# Replacements in a nanobody against an Rv0428c-like SH3 domain

The target is the histone acetyltransferase Rv0428c-like SH3 domain-containing protein.

Target sequence: MNLPEPGHRVVVRYMLPTGQATDALGELLSADAETVTVDGKRGVERIPRSAIIAAKEVPPPPAPRPRRHPSSPA

Starting nanobody, numbered sequentially along the chain: EVQLVESGGGLVQAGGSLRLSCAASGSTVRTHQTGWYRQAPGKQRVVVASIGDDGSTDYSNSVKGRFTISRDNAKNTVYLQMNSLKPEDTAVYYCWLLTDSLRFYWGQGTQVTVSS

Modelled complex:
Amino acid sequence: MNLPEPGHRVVVRYMLPTGQATDALGELLSADAETVTVDGKRGVERIPRSAIIAAKEVPPPPAPRPRRHPSSPA
Amino acid sequence: EVQLVESGGGLVQAGGSLRLSCAASGSTVRTHQTGWYRQAPGKQRVVVASIGDDGSTDYSNSVKGRFTISRDNAKNTVYLQMNSLKPEDTAVYYCWLLTDSLRFYWGQGTQVTVSS
């Protein structure tokens, strides 16, 4: 398993009871022997390890660059 | 249609080894995430191992270091090599394939029984 220390950004793909999968993308809050907890856009998710298909660290999103409007396109 | 057929299960003594096979048709294992889960009587299913289209692998902590997932794209087949088997590994093992729309397909399962 390739989970980083808590505080890092992760994606966790896990099996839903419906027979589909979904991804939780966000900050890893904790990972114990039974549960991985991710704080993402849908809120805090507690994901049983028994349902986890794959998990990995992802880079943080790029910081928005301050952008001036380019000179008029001429 | 996607069809998955598992084989290779059986009765083995603790400490032994088995190799499970999952022959796929109707889709390719090269381009999809595939893997294995198991379910013992009266217990919830547990994802055991997965292999991605990029070849990356993930394992549950209970099997890491003992089980190895692999695939043979030419045979369109996924394998689970199970070493150092324990009685708690006793379960029906199911192969799965995850479509691009994140739906699972499963096989019929193959029984693995580990005696002490």
């Amino acid at each position: 398993m390739n989970l980083p220390e808590p505080g890092h950004r992760v994606v966790v793909r896990y099996m839903l009871p419906t027979g589909q999968a979904t991804d939780a993308l966000g900050e890893l809050l904790s990972a114990d022997a039974e549960t991985v907890t991710v704080d993402g856009k849908r809120g805090v998710e507690r994901i049983p390890r028994s349902a986890i298909i794959a998990a990995k660290e992802v880079p943080p999103p790029p910081a928005p660059r301050p952008r001036r409007h380019p000179s008029s396109p001429a | 249609e996607v069809q998955l057929v598992e084989s290779g299960g059986g009765l083995v003594q603790a400490g032994g080894s088995l190799r499970l096979s999952c022959a796929a048709s109707g889709s390719t294992v090269r381009t999809h995430q595939t893997g294995w889960y198991r379910q013992a009587p009266g217990k919830q299913r547990v994802v055991v191992a997965s292999i991605g289209d990029d070849g990356s692998t993930d394992y549950s902590n209970s099997v890491k270091g003992r089980f190895t997932i692999s695939r043979d794209n030419a045979k369109n087949t996924v394998y689970l090599q199970m070493n150092s088997l324990k009685p708690e590994d006793t379960a029906v093992y199911y192969c799965w394939l995850l479509t691009d729309s994140l739906r699972f397909y499963w096989g019929q399962g193959t029984q693995v029984t580990v005696s002490s």

All structures and outcomes here are a model's predictions, plausible but untested by experiment.

## Trial 1: D58F/L98P/F104Y

Problem: Against the parent sequence, meaning the best design so far, is D58F/L98P/F104Y a predicted gain, loss, or wash?

Solution: A large loss. In the parent, binder D58 rests against target A54 and binder L98 against target A21. Binder F104 lies among target M15, G19, Q20, A21 and I53, with a backbone hydrogen bond to G19. The variant has no reliable placement, and any of the replacements could be responsible, so none is kept.

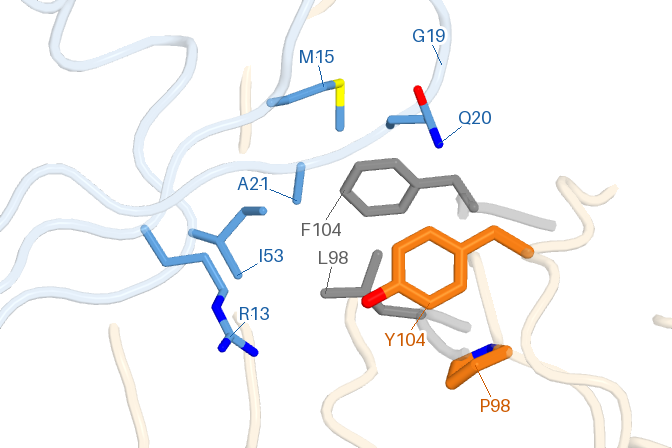
F104Y and L98P overlaid on the parent's pose near target R13, M15, A21 and I53, with old side chains gray, new ones orange and target residues blue. In every panel, a dashed line is a polar contact in that particular model; the text follows the consensus of the predictions, so the two can differ.

## Trial 2: F104Y

Problem: Should F104Y alone be considered a predicted downgrade from the parent sequence?

Solution: Yes, a severe downgrade. Tyrosine adds only a hydroxyl, yet the model no longer docks the binder convincingly. Beside target M15 and I53, that polar group may lack room or a hydrogen-bonding partner.

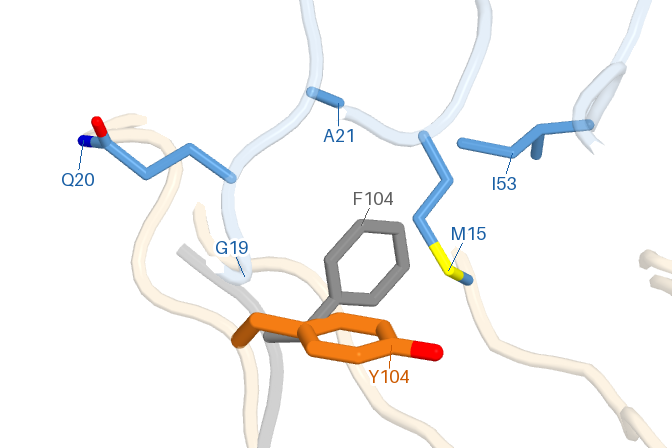
F104Y overlaid on the parent's pose, with target M15, G19, Q20, A21 and I53.

## Trial 3: L98I/S101R/L102F/F104W

Problem: Is L98I/S101R/L102F/F104W predicted to improve on the parent sequence?

Solution: No, a long step backward. Binder L102 normally pairs its backbone with target A21, while binder S101 only grazes target Q20. Larger side chains at 101, 102 and 104 may crowd CDR3 against this target strand, but with no dependable pose, that remains a guess.

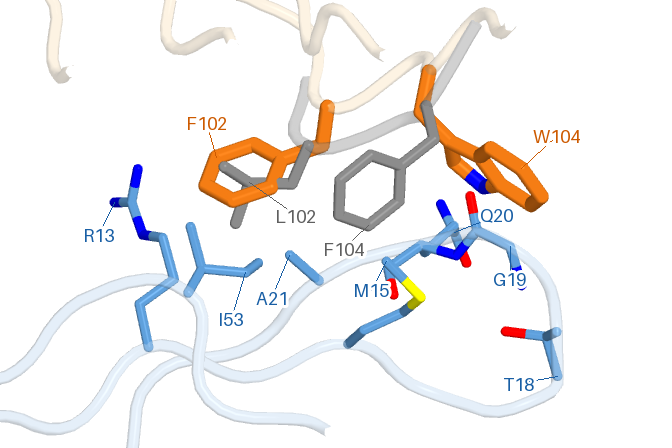
F104W and L102F overlaid on the parent's pose, near target M15, G19, Q20 and A21.

## Trial 4: S50N/L98F/S101N

Problem: A quick check on S50N/L98F/S101N: predicted gain, loss, or wash?

Solution: A heavy loss, leaving the binder's position uncertain. In the parent, binder S50 in CDR2 hydrogen-bonds to the backbone of target I53. Asparagine's longer reach could spoil that geometry, or phenylalanine could fit poorly against target A21.

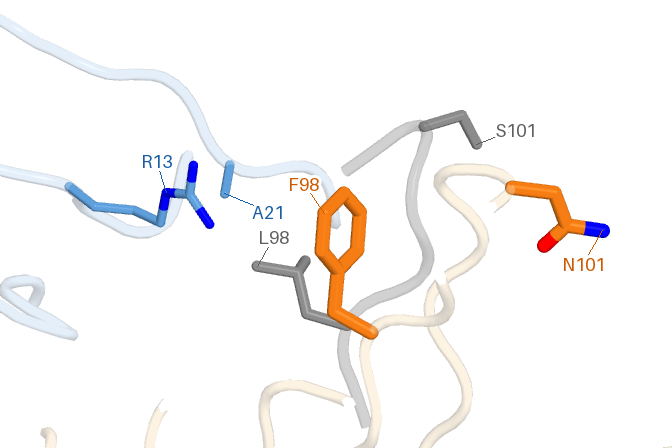
L98F and S101N overlaid on the parent's pose, with target R13 and A21.

## Trial 5: Q33M/S50T/L102M/F104L

Problem: Does the model make Q33M/S50T/L102M/F104L a downgrade from the parent sequence?

Solution: No, an upgrade, and it becomes the parent sequence. Binder T50 keeps the hydrogen bond to target I53 and now packs against it too, as threonine's extra methyl allows. Binder M102 retains its backbone bond to target A21 and also reaches R13 and T22. Binder L104 gives up target A21 and I53 but holds M15, G19 and Q20. Binder M33 stays against target I53, without glutamine's hydrogen bond to R13.

Elsewhere, binder W96 gains target M15, binder L98 gains target R13, and binder D58 leaves target A54. Better overall packing plausibly outweighs the losses, though no single replacement can take the credit.

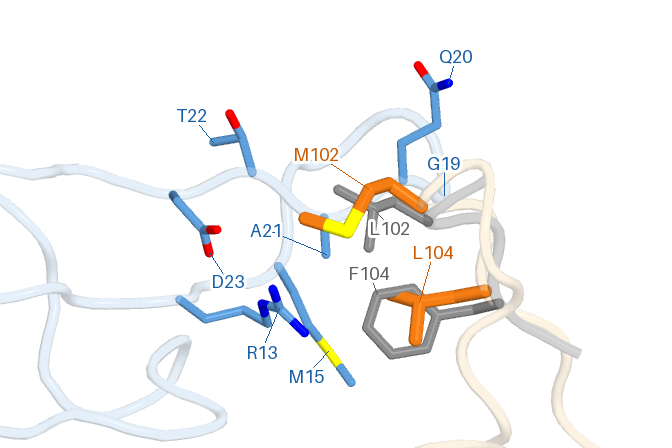
F104L and L102M with target R13, M15, G19, A21 and T22.

## Trial 6: D58S/Y59A/L98T/R103K

Problem: Would you expect D58S/Y59A/L98T/R103K to improve on the parent sequence?

Solution: No, it is predicted to be far worse, with no trustworthy complex. Binder D58 now sits against target M1, which binder Y59 brushes, and both replacements shorten those side chains. Threonine at 98 offers less nonpolar surface to target R13 and A21. Binder R103 makes only marginal contact, but its replacement cannot be cleared either.

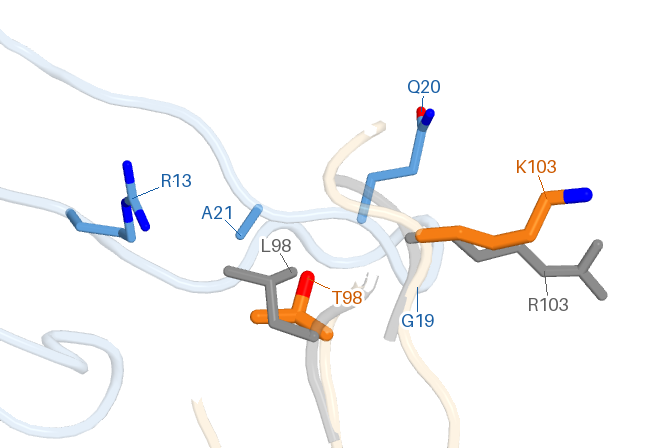
L98T and R103K overlaid on the parent's pose, with target R13, G19, Q20 and A21.

## Trial 7: T50L/W96I/L98D/M102I

Problem: What is the prediction for T50L/W96I/L98D/M102I: gain, loss, or wash?

Solution: A large loss, and no pose is credible. Leucine at 50 lacks the hydroxyl that bonds to target I53, and isoleucine at 96 cannot match tryptophan's broad face against target M15 and I53. Aspartate at 98 might seem a partner for target R13, but it also puts charge where leucine packs against A21.

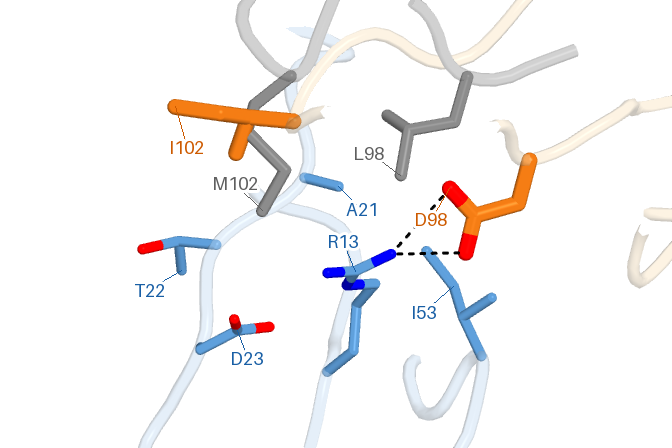
M102I and L98D with target R13, A21, T22, D23 and I53.

## Trial 8: T50S/D58E/L98F/R103E

Problem: Should we count T50S/D58E/L98F/R103E as a predicted downgrade from the parent sequence?

Solution: Yes, a steep one, without a settled binding mode. Serine at 50 works in the starting design, so it is unlikely to be the whole explanation. Other suspects are the ring at 98 beside target R13 and A21, the longer acid at 58 beside target M1, and the charge reversal at 103.

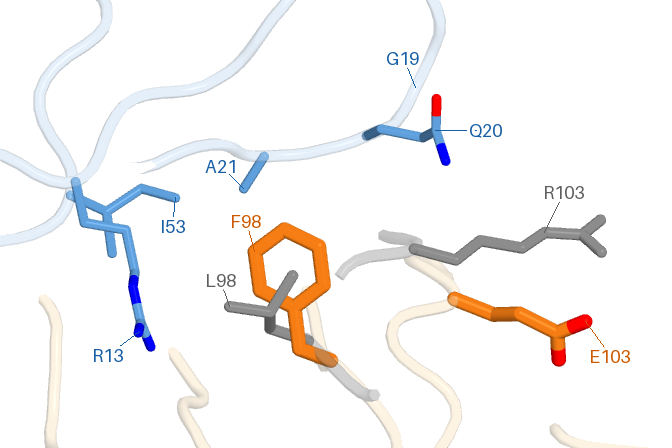
L98F and R103E overlaid on the parent's pose, near target R13, G19, Q20 and A21.

## Trial 9: Y59F/W96F/S101R

Problem: Is Y59F/W96F/S101R an improvement on the parent sequence in the model?

Solution: No, a major step backward. Binder F96 still meets target I53 but loses M15, suggesting that the smaller ring cannot span both. Binder F59 loses a faint touch on target M1, and position 101 has no lasting contact before or after. The lost packing is a plausible cause, but it is not isolated.

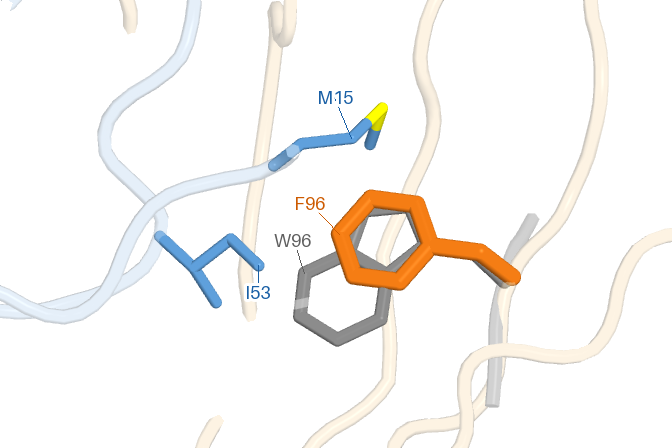
W96F with target M15 and I53.

## Trial 10: T31D

Problem: A quick check on T31D: predicted gain, loss, or wash?

Solution: A gain, and D31 joins the parent sequence. Neither threonine nor aspartate at this CDR1 position makes sustained contact with the target, so contacts do not explain the result. An effect on loop shape or overall charge is possible.

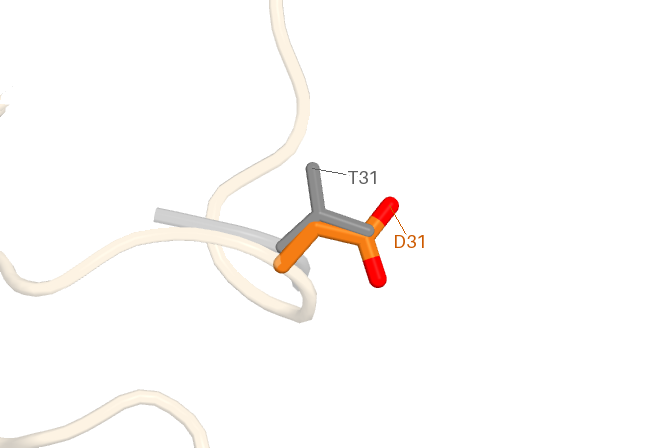
T31D, with no target residue close enough to draw.

## Trial 11: T50S/D58E/L104T

Problem: Is T50S/D58E/L104T expected to be a downgrade from the parent sequence?

Solution: Yes, a large downgrade, and the docking becomes unreliable. Threonine is shorter and more polar than leucine, so it probably covers target M15, G19 and Q20 less well. However, T50S and D58E also appear together in trial 8 and may share the blame.

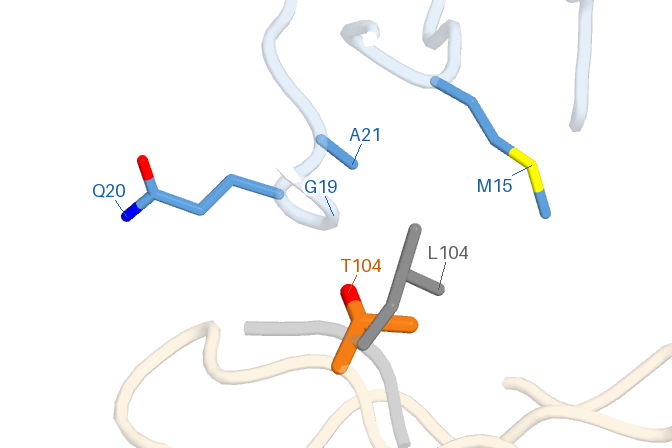
L104T overlaid on the parent's pose, with target M15, G19, Q20 and A21.

## Trial 12: S101W

Problem: Can you tell whether S101W is a predicted improvement on the parent sequence?

Solution: It is a long step backward, with no convincing placement. Binder S101 has no persistent target contact to lose, so contacts give no explanation. Tryptophan's bulk may disturb the CDR3 turn just before binder M102 pairs with target A21.

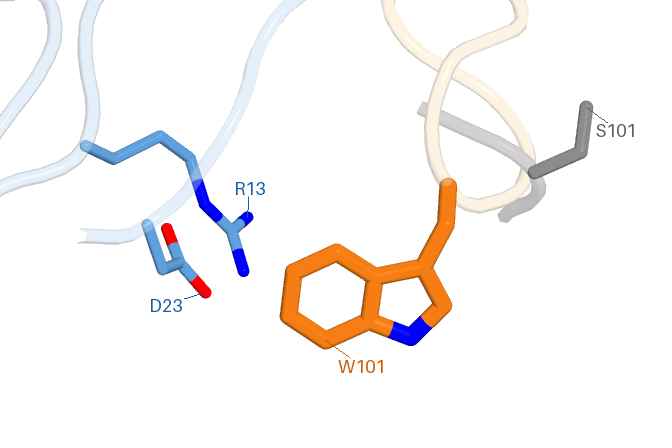
S101W overlaid on the parent's pose, with target R13 and D23.

## Trial 13: T50Y/D58M/W96V/L98V

Problem: Does T50Y/D58M/W96V/L98V come out as a predicted gain, loss, or wash?

Solution: A loss, with the binder in a different pose. Binder Y50 touches target I53 without the hydrogen bond, and binder M58 lies against target M15, A51 and I53 instead of M1. Binder V96 loses steady contact, while binder V98 only skims target I53 and A54. The new CDR2 packing apparently fails to repay what CDR3 gives up.

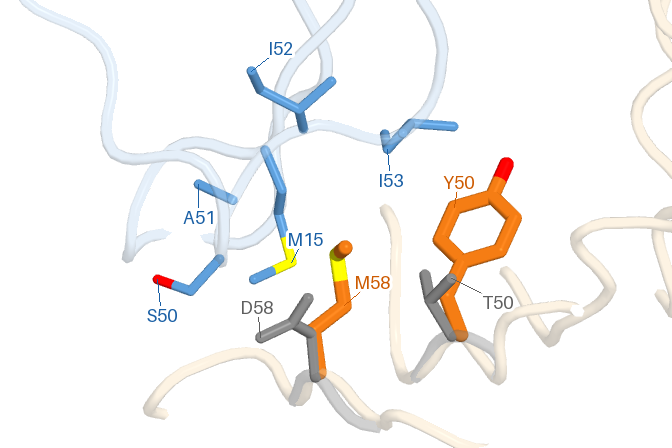
D58M and T50Y, with the old binder overlaid on the new pose, near target M15, A51 and I53.

## Trial 14: Y59T/T99D/R103Q

Problem: Should Y59T/T99D/R103Q be considered a predicted downgrade from the parent sequence?

Solution: No, an upgrade, and all three replacements are carried forward. Where binder R103 hardly reaches target G19, Q103 hydrogen-bonds to its backbone, a natural role for an amide. Binder T59 only brushes target M1, losing the backbone bond that Y59 makes in the parent. Position 99 stays clear of the target. The new bond may help, as may the more negative charge, but the trial cannot separate them.

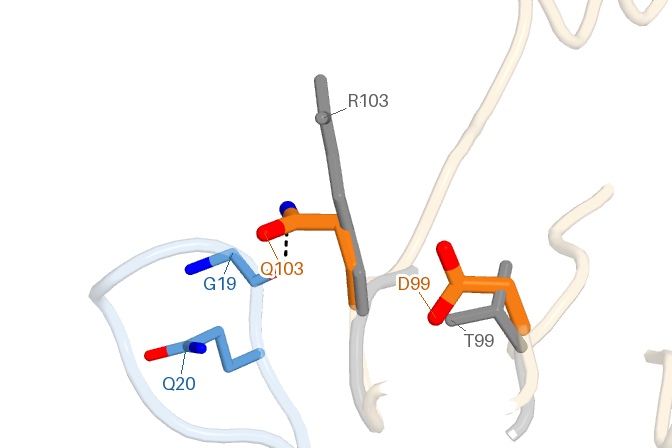
R103Q and T99D with target G19 and Q20.

## Trial 15: D58E/T59I/L98F/Q103S

Problem: Does the model rate D58E/T59I/L98F/Q103S an improvement on the parent sequence?

Solution: No, far worse, with an uncertain pose. Binder D58 now hydrogen-bonds to the backbone of target M1, and binder Q103 to that of target G19. Lengthening one and shortening the other could break both bonds. L98F recurs too, again with other replacements.

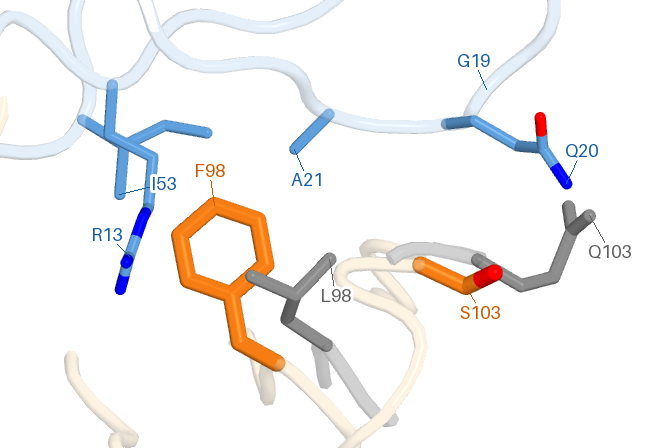
L98F and Q103S near target R13, G19, Q20 and A21.

## Trial 16: L104G

Problem: A quick check on L104G: predicted gain, loss, or wash?

Solution: A large loss, and the model finds no dependable complex. Glycine could still form the backbone bond to target G19, but it has no side chain to lay against M15 and adds flexibility. Backbone pairing here seems to need nonpolar packing to support it.

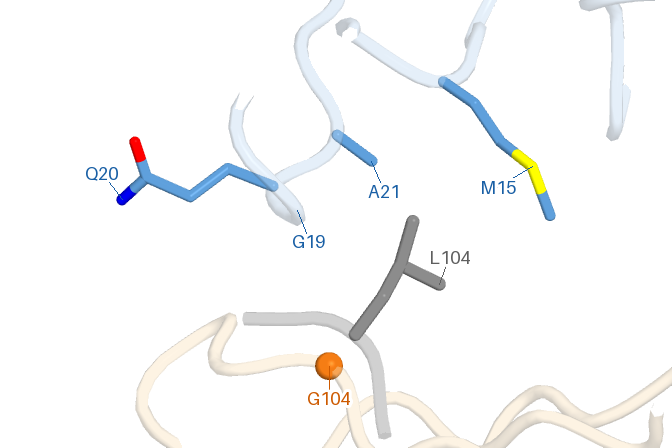
L104G overlaid on the parent's pose, with target M15, G19, Q20 and A21.

## What the target wants from a binder

The best design comes from trial 14 and carries T31D/Q33M/S50T/Y59T/T99D/L102M/R103Q/F104L. It is predicted to be far better than the start, with a confidently modelled interface.

Final sequence: EVQLVESGGGLVQAGGSLRLSCAASGSTVRDHMTGWYRQAPGKQRVVVATIGDDGSTDTSNSVKGRFTISRDNAKNTVYLQMNSLKPEDTAVYYCWLLDDSMQLYWGQGTQVTVSS

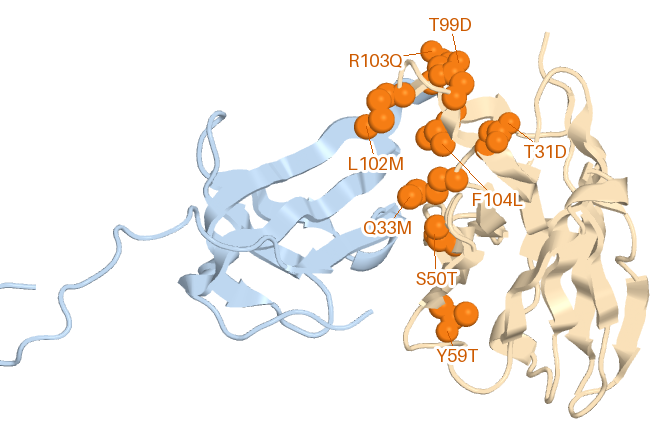
The final complex, with the target pale blue, the binder pale orange and side chains that differ from the start as orange spheres.

The predictions favor backbone pairing supported by nonpolar packing. Binder M102 and L104 pair with target A21 and G19, while framework V47 pairs with target S50. Around these bonds, binder W96 spans target M15 and I53, binder L98 covers target R13 and A21, and binder M33 meets target I53 and A54. Framework R45, V46 and W106 add further contact.

For polar positions, the favored choices reach the target's backbone: a small hydroxyl side chain at binder 50 for I53, aspartate at 58 for M1, and glutamine at 103 for G19. Aspartate at binder 31 helps without steady contact.

Binder 104 appears to need a substantial nonpolar side chain, leucine or phenylalanine. Tyrosine or glycine there, and tryptophan at 101, are each predicted to be very damaging alone. Keeping W96 and L98 also looks prudent, since every variant that replaces either fares worse, though always alongside other replacements.